Tuning a nanobody against a bacterial DUF3768 domain-containing protein

This site on a bacterial DUF3768 domain-containing protein poses a mixed chemical problem. Its strands expose valine, methionine and tyrosine side chains, while the neighbouring loops and helices present backbone groups and a few charges. A binder has to cover the greasy surface without leaving buried polar groups short of partners.

Target sequence: MDAIMNDVKVQRIALLNDAFRKSGFGVVLTCGVQSVHDLQVLLKAVREFNSFDENNDPYGERDFGRINWFGDKVFWKIDYYNRSMDAWEDPLSPNCQRVLTVMLADEY

Starting nanobody: QLQLVESGGGLVQAGGSMRLSCAASGTIVEYTVGWHRQAPGKQRELVAKIIANYIYYDDSVKGRFTISRDNTKNTVYLQMNSLKVEDTAVYYCAAEPIIKPDLKYWGQGTQVTVSS

Structure prediction before any mutation:
């Protein structure tokens, strides 16, 4: 029962994270990422990212990904903020504000 | 090391307006940026904050204050309208890295005094 309920929570978190990532809202681009080859096509690849597996997404939340982009290693990551943006918030809370950061691996 | 310098403070009559500026020594695109204030004998409190497309205001300033940022000038602004005596405080600009939220940077503060 508890393992099944945890799977349901994780699947719901993953759905929320996917919908958020595809929305284009709440995105931060680092200085390094702004100088990559064809930034707008990279951002489309981030929105459409679907290369999750047990090694790169062990908790199944779909909140982190890596893209090799014309010789650059690019990371994207979703963080969960409360309304005042000073602390972590439960990703299932209606008060959760998601921020997607797109960065170079050496910026992380 | 990010350095922050506030300006624009001073004396203003109640009901008036004032604009604070915070100039950063480097890029602020990767930072949560905001304004805090500290009135005499009180704890420092968050006034307004920006991260990405999200803006937060304390209830005491909603509808009267507007925070904004200009990433090309590495500057954060606080437009303060309909000022009240209780807005009298030292106002501090703050920045916290989004990627490595280890160290918060503060300005030296600028005094805002609202007279009746």
């Amino acid at each position: 029962m508890d393992a099944i309920m945890n799977d349901v929570k994780v699947q719901r978190i993953a759905l929320l994270n996917d919908a958020f990532r595809k929305s284009g809202f709440g995105v931060v681009l680092t200085c390094g990422v702004q100088s990559v080859h064809d930034l707008q096509v990279l951002l489309k690849a981030v929105r459409e990212f679907n290369s999750f597996d047990e090694n790169n997404d062990p908790y199944g939340e779909r909140d982190f990904g890596r893209i090799n982009w014309f010789g650059d290693k690019v990371f994207w990551k979703i963080d969960y903020y409360n309304r005042s943006m000073d602390a972590w918030e439960d990703p299932l809370s209606p008060n959760c504000q998601r921020v997607l950061t797109v960065m170079l691996a050496d910026e992380y | 090391q990010l350095q922050l310098v506030e300006s624009g403070g001073g004396l203003v009559q109640a009901g008036g307006s004032m604009r604070l500026s915070c100039a950063a020594s480097g890029t602020i695109v990767e930072y949560t940026v905001g304004w805090h204030r500290q009135a005499p004998g009180k704890q420092r409190e968050l006034v307004a904050k920006i991260i990405a497309n999200y803006i937060y205001y304390d209830d005491s300033v909603k509808g009267r204050f507007t925070i904004s940022r200009d990433n090309t000038k590495n500057t954060v602004y606080l437009q303060m309208n309909s000022l009240k005596v209780e807005d009298t405080a030292v106002y501090y600009c703050a920045a916290e890295p989004i990627i490595k939220p280890d160290l918060k940077y503060w300005g030296q503060g600028t005094q805002v005094t609202v007279s009746s």

All structures and outcomes here were computed, and none was checked by experiment. Numbering runs sequentially along each chain and follows no antibody scheme. Mutations were always in the nanobody, and each mutant was compared with the template, meaning the best design up to that point.

The first mutant combined E30->D in CDR1, A52->K in CDR2 and I98->T in CDR3. E30 had rested on target T30 and hydrogen-bonded to the backbone of target C31, while A52 touched target G26 and I98 touched target V28. It ranked far worse, with no reliable binding pose. A shorter acid, a bulky charge and a loss of hydrophobic surface were all plausible causes.

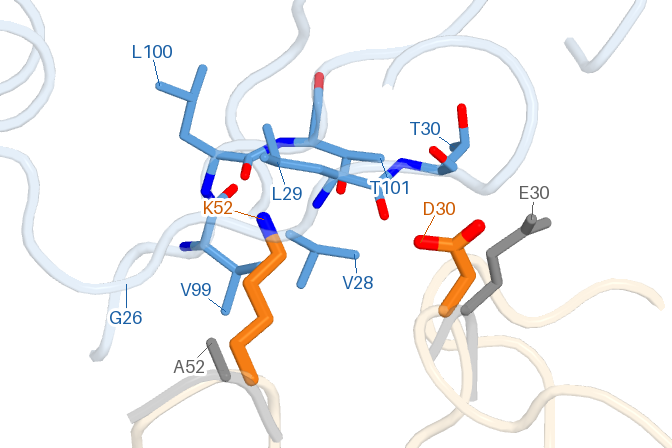
E30->D and A52->K are overlaid on the template's pose near target G26, V28 and T30, with old side chains gray, new ones orange and target residues blue. These views use one predicted model apiece and draw its polar contacts as dashes; the description keeps to bonds found in a majority of the models.

Next came E30->Q with K49->L. Besides its contacts with target T30 and C31, E30 sat near the like charge of target E107. K49, in CDR2, lay against target M85 and hydrogen-bonded to the backbone of target S84 and M85. Predicted affinity decreased sharply, and the nanobody could not be placed with confidence. Leucine cannot make lysine's side-chain hydrogen bonds, though the glutamine may have contributed too.

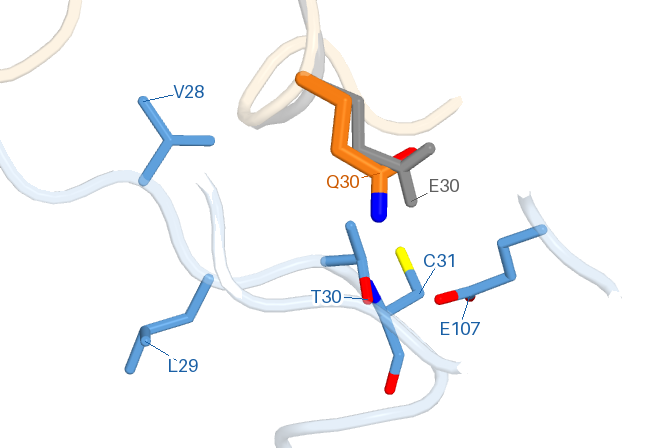
E30->Q is overlaid on the template's pose beside target T30, C31 and E107.

I99->V trimmed a CDR3 residue that touched target T101, M103 and Y108. This mutant was predicted to bind more weakly. Valine kept the latter two contacts but no longer reached target T101, so the missing methyl group had probably filled useful space.

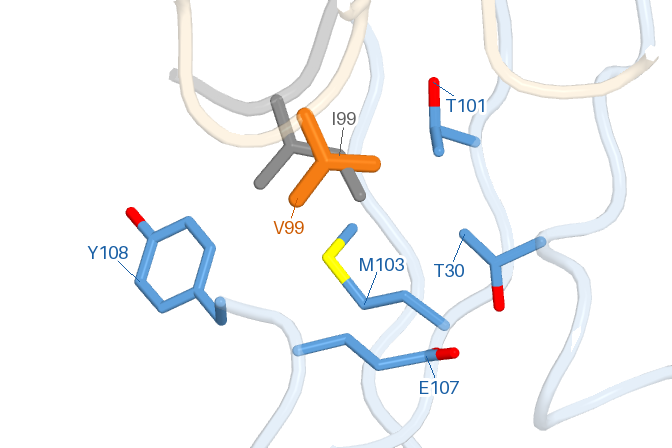
I99->V is shown with target T101, M103 and Y108.

E30->S, on its own, replaced the glutamate that contacted target T30 and C31 near target E107. The result ranked much worse and had no dependable pose. Removing a possible charge repulsion was evidently not enough, and glutamate's reach to the target backbone may have mattered more.

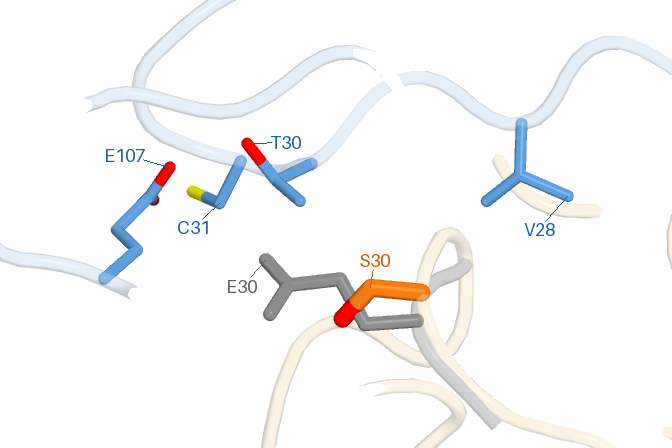
E30->S is shown among target V28, T30, C31 and E107.

Another mutant carried N53->E, Y54->R and K100->R. In CDR2, N53 touched target F25 and bonded to the backbone of target G26. Y54 lay across target F25, M85, Q97, R98 and V99, with a hydrogen bond to the R98 backbone. K100, in CDR3, only grazed target E107 and Y108. The set was predicted to destabilize the complex severely, leaving its geometry uncertain. Putting two charges against a partly hydrophobic patch was a likely cost.

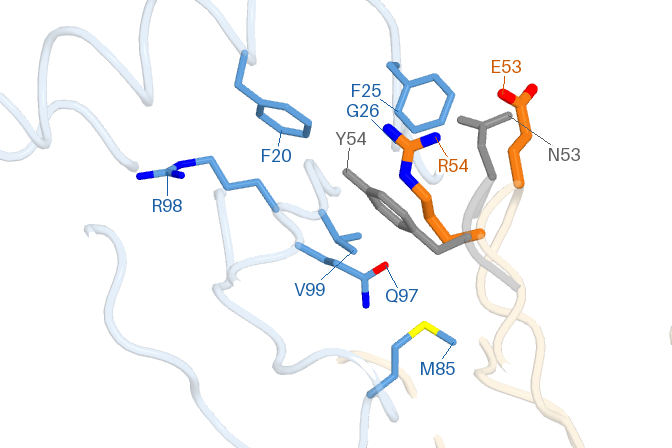
Y54->R and N53->E are overlaid on the template's pose by target F25, G26, Q97 and R98.

I51->L, I98->V and I99->V were then made together. I51, in CDR2, contacted target Y81, M85 and V99, while I98 sat on target V28 and I99 on target T101, M103 and Y108. This mutant ranked better and became the template. Binder L51 and V98 kept their predecessors' partners, and binder V99 again lost target T101, so the contacts did not explain the gain. Since I99->V alone had hurt, a better fit at one or both of the other positions seemed likely.

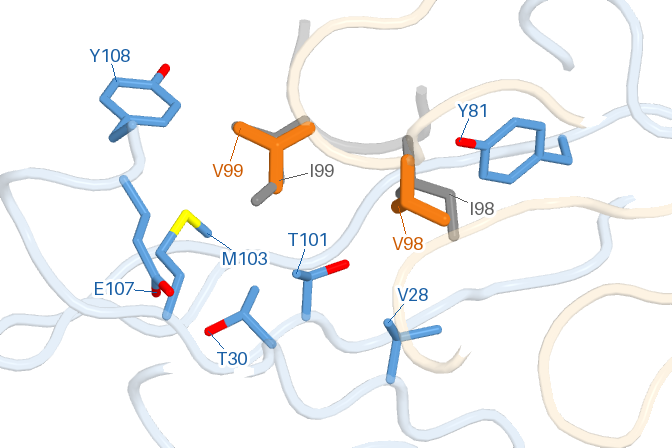
I99->V and I98->V are shown with target V28, T101, M103 and Y108.

P101->K changed a CDR3 proline that had no consistent contact with the target. Predicted affinity increased, and the mutation was carried forward. The lysine lay against target Y81 and hydrogen-bonded to it. That pairing probably helped because lysine offers both a hydrocarbon stem for the ring and an amine for the hydroxyl.

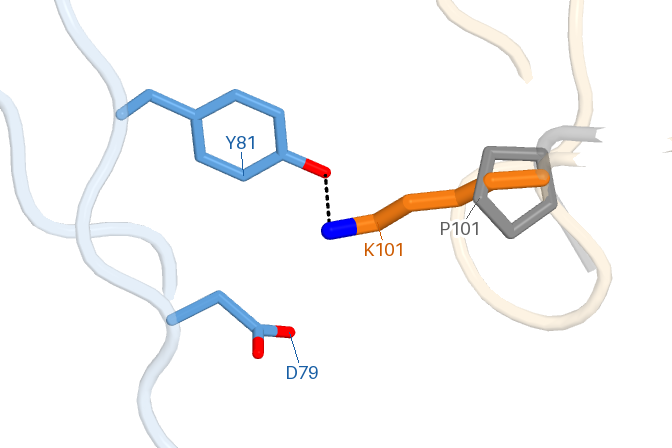
P101->K is shown near target D79 and Y81.

In CDR1, V29->T was paired with T32->I. V29 had only brushed target V28, L29 and Q34, and T32 had no lasting partner. The pair was predicted to stabilize the complex and joined the template. Binder T29 hydrogen-bonded to target Q34 and the backbone of target L29. Binder I32 settled onto target Y81 and M85, while binder L51 gave up its contact with that tyrosine. Each new side chain seemed to match the polarity of its surroundings, but their contributions could not be separated.

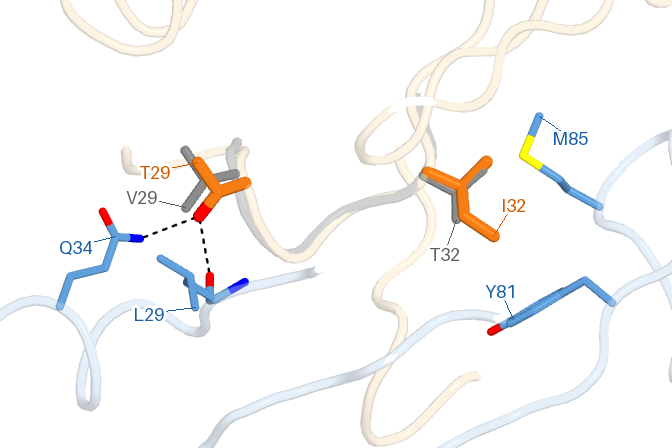
V29->T and T32->I are shown with target L29, Q34, Y81 and M85.

The following mutant had N53->V and Y54->L. In this template, N53 still engaged target F25 and G26, and Y54 covered target F25, G26, Q97, R98 and V99. It ranked worse. Valine kept target F25, leucine touched only target M85 and Q97, and both hydrogen bonds to the target backbone disappeared. Binder A52 also left target G26. These losses apparently outweighed a contact gained between binder V99 and target M103.

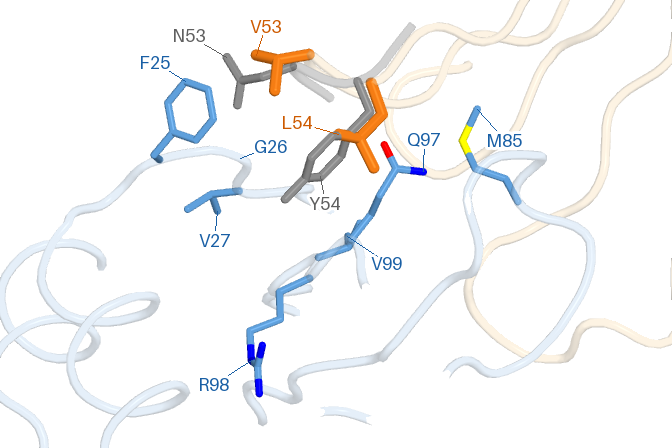
Y54->L and N53->V are shown against target F25, G26, M85 and Q97.

N53->Y, Y54->Q and Y56->D altered the same two residues over the target F25 patch, plus a CDR2 tyrosine resting on target R83 and S84. Binding was predicted to be much weaker. Y53 touched target F25 and G26 without a hydrogen bond, Q54 kept only target Q97 and the bond to target R98, and D56 kept only target S84. Binder I32 also lost its contact with target M85, and binder K49 its bond to that residue, suggesting that the disturbance spread.

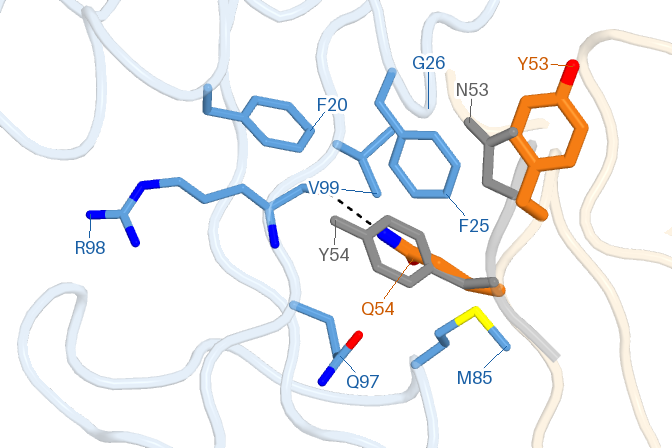
Y54->Q and N53->Y are shown with target F25, G26, Q97 and R98.

T29->M replaced the threonine that hydrogen-bonded to target L29 and Q34. Predicted affinity was essentially unchanged, and the template kept threonine. Methionine leaned on target L29, and contacts appeared from binder L51, V99 and K100 to target Y81, M103 and E107, respectively. The added packing may have offset the lost bonds.

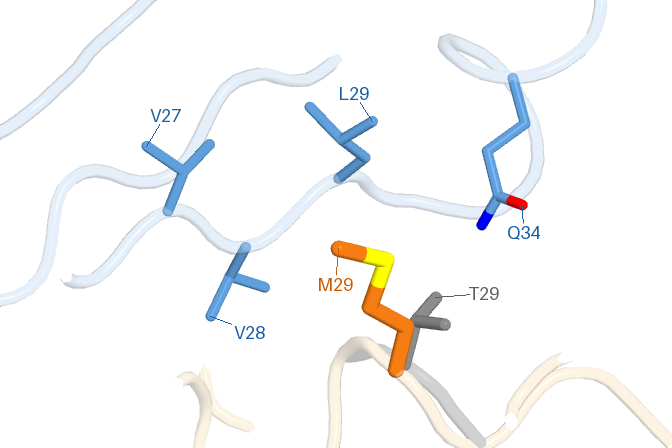
T29->M is shown beside target V28, L29 and Q34.

K49->Q, Y54->L and K100->Y changed the lysine bonded to target S84 and M85, the tyrosine spanning target F25 to R98, and the lysine skimming target E107 and Y108. The mutant ranked far below the template, and no trustworthy pose emerged. Weakening two CDR2 attachment points at once was a plausible explanation.

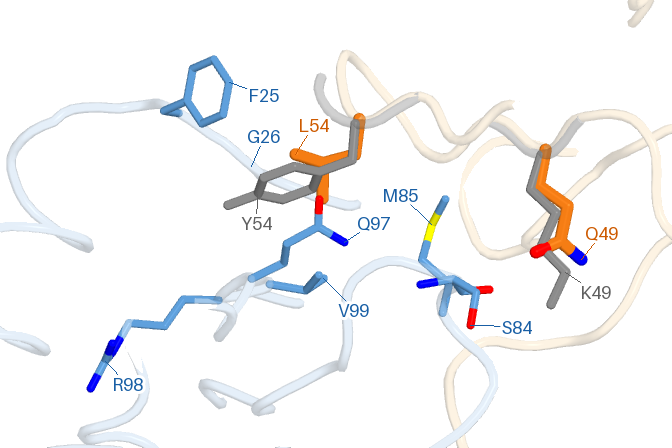
Y54->L and K49->Q are overlaid on the template's pose near target F25, S84, M85 and R98.

K49->E reversed the charge of the residue bonded to the backbone of target S84 and M85. This mutation was predicted to destabilize the complex greatly, and the binding mode was unresolved. Lysine presumably donated its hydrogen bonds to carbonyl oxygens, which a carboxylate cannot do, and nearby target D86 may have added repulsion.

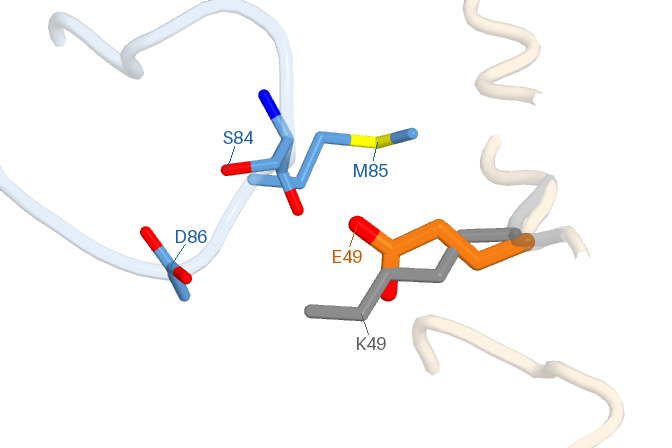
K49->E is overlaid on the template's pose by target S84, M85 and D86.

V98->L enlarged the CDR3 residue sitting on target V28. Predicted affinity decreased. Leucine kept that contact and also reached target Y81, but binder K101 lost both its packing and its hydrogen bond there. The larger side chain seemed to displace a more useful neighbour.

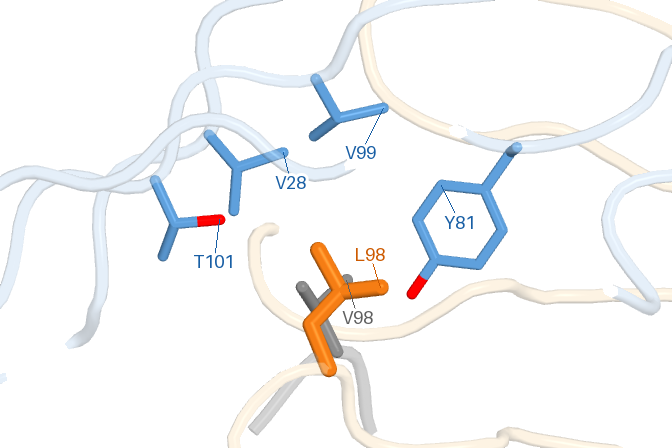
V98->L is shown with target V28, Y81, V99 and T101.

E30->D, I32->L and Y56->T came together. E30 had engaged target T30 and C31, I32 target Y81 and M85, and Y56 target R83 and S84. The combination ranked much worse. D30 lost the bond to target C31 and L32 lost target Y81, although binder L51 picked up that ring. T56 traded its packing for a hydrogen bond to the backbone of target R83. Aspartate's shorter reach was one likely cause among several.

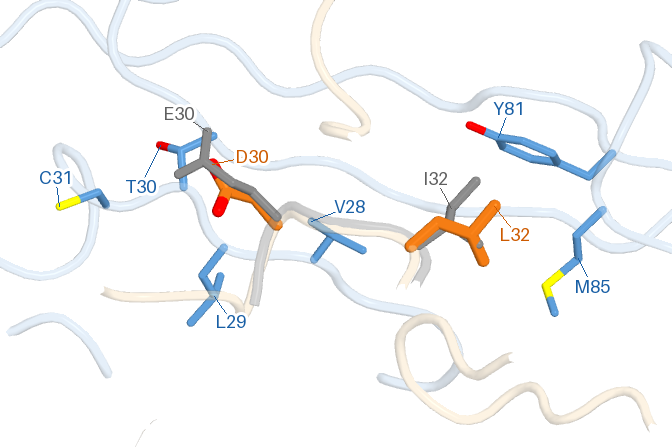
E30->D and I32->L are shown with target T30, C31, Y81 and M85.

K49->R, N53->L and K100->T replaced the residues bonded to the target backbone at S84 and M85 and at G26, along with the lysine lightly touching target E107 and Y108. This mutant was predicted to bind far more weakly. Arginine touched target M85 and D86 and kept the bond to M85, but lost the one to S84. L53 retained only target F25, T100 had no stable partner, and binder V99 gained target M103. Keeping the positive charge did not rescue the set, perhaps because of the missing hydrogen bonds.

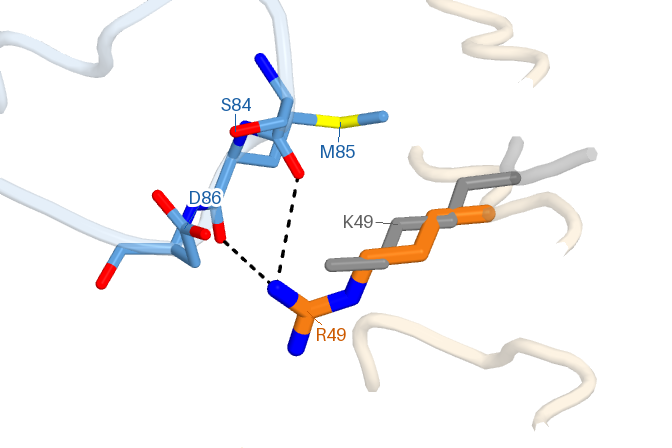
K49->R is shown with target S84, M85 and D86.

E30->D was also combined with I32->T and L51->I. E30 had contacted target T30 and C31, I32 target Y81 and M85, and L51 target V28, M85 and V99. Predicted affinity fell steeply. D30 again missed target C31, and T32 made no regular contact. I51 touched target Y81, M85 and V99, and binder V98 gained target T101, which apparently could not make up for the CDR1 losses.

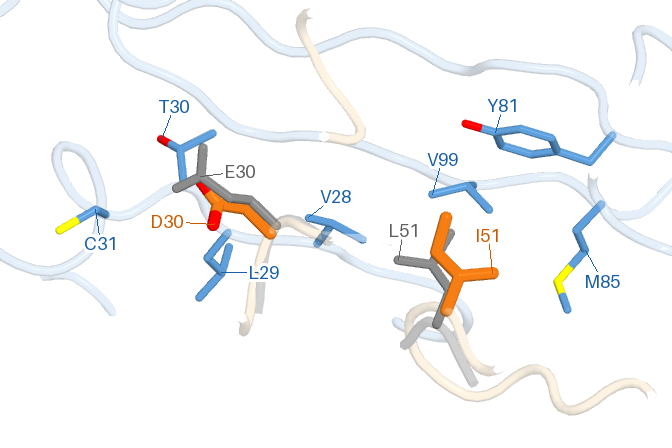
E30->D and L51->I are shown among target T30, C31, Y81, M85 and V99.

K49->F put an aromatic ring in place of the lysine that lay on target M85 and bonded to that loop's backbone. It ranked far worse, without a credible pose. Phenylalanine could in principle pack against methionine, so the result suggested that hydrophobic contact alone was insufficient here.

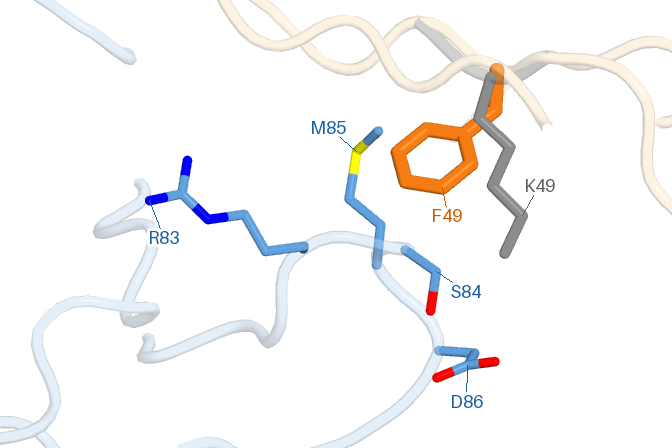
K49->F is overlaid on the template's pose near target R83, S84, M85 and D86.

The best design overall carried V29->T, T32->I, I51->L, I98->V, I99->V and P101->K. It ranked far better than the start and had a confidently predicted interface.

Final nanobody: QLQLVESGGGLVQAGGSMRLSCAASGTITEYIVGWHRQAPGKQRELVAKILANYIYYDDSVKGRFTISRDNTKNTVYLQMNSLKVEDTAVYYCAAEPVVKKDLKYWGQGTQVTVSS

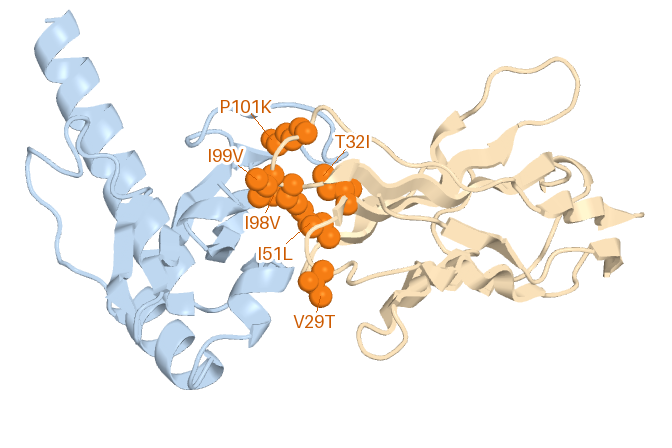
The final complex is shown with the target pale blue, the binder pale orange and side chains that differ from the start as orange spheres.

For this target, the predictions favored aliphatic packing surrounded by hydrogen bonds to the target backbone. The clearest requirements were glutamate at binder position 30, reaching target C31, and lysine at 49, reaching target S84 and M85. Asparagine at 53 and tyrosine at 54 appeared to suit the target F25 patch, though they were only changed in combinations. Binder I32, L51 and V98 covered target V28, Y81 and M85 between them, binder V99 rested on target Y108, and lysine at binder position 101 added a hold on target Y81. Binder position 29 accepted either threonine or methionine. The predictions disfavored shortening binder E30, making position 49 acidic or hydrophobic, stripping the CDR2 tyrosines, and placing a leucine at 98 where it could crowd binder K101.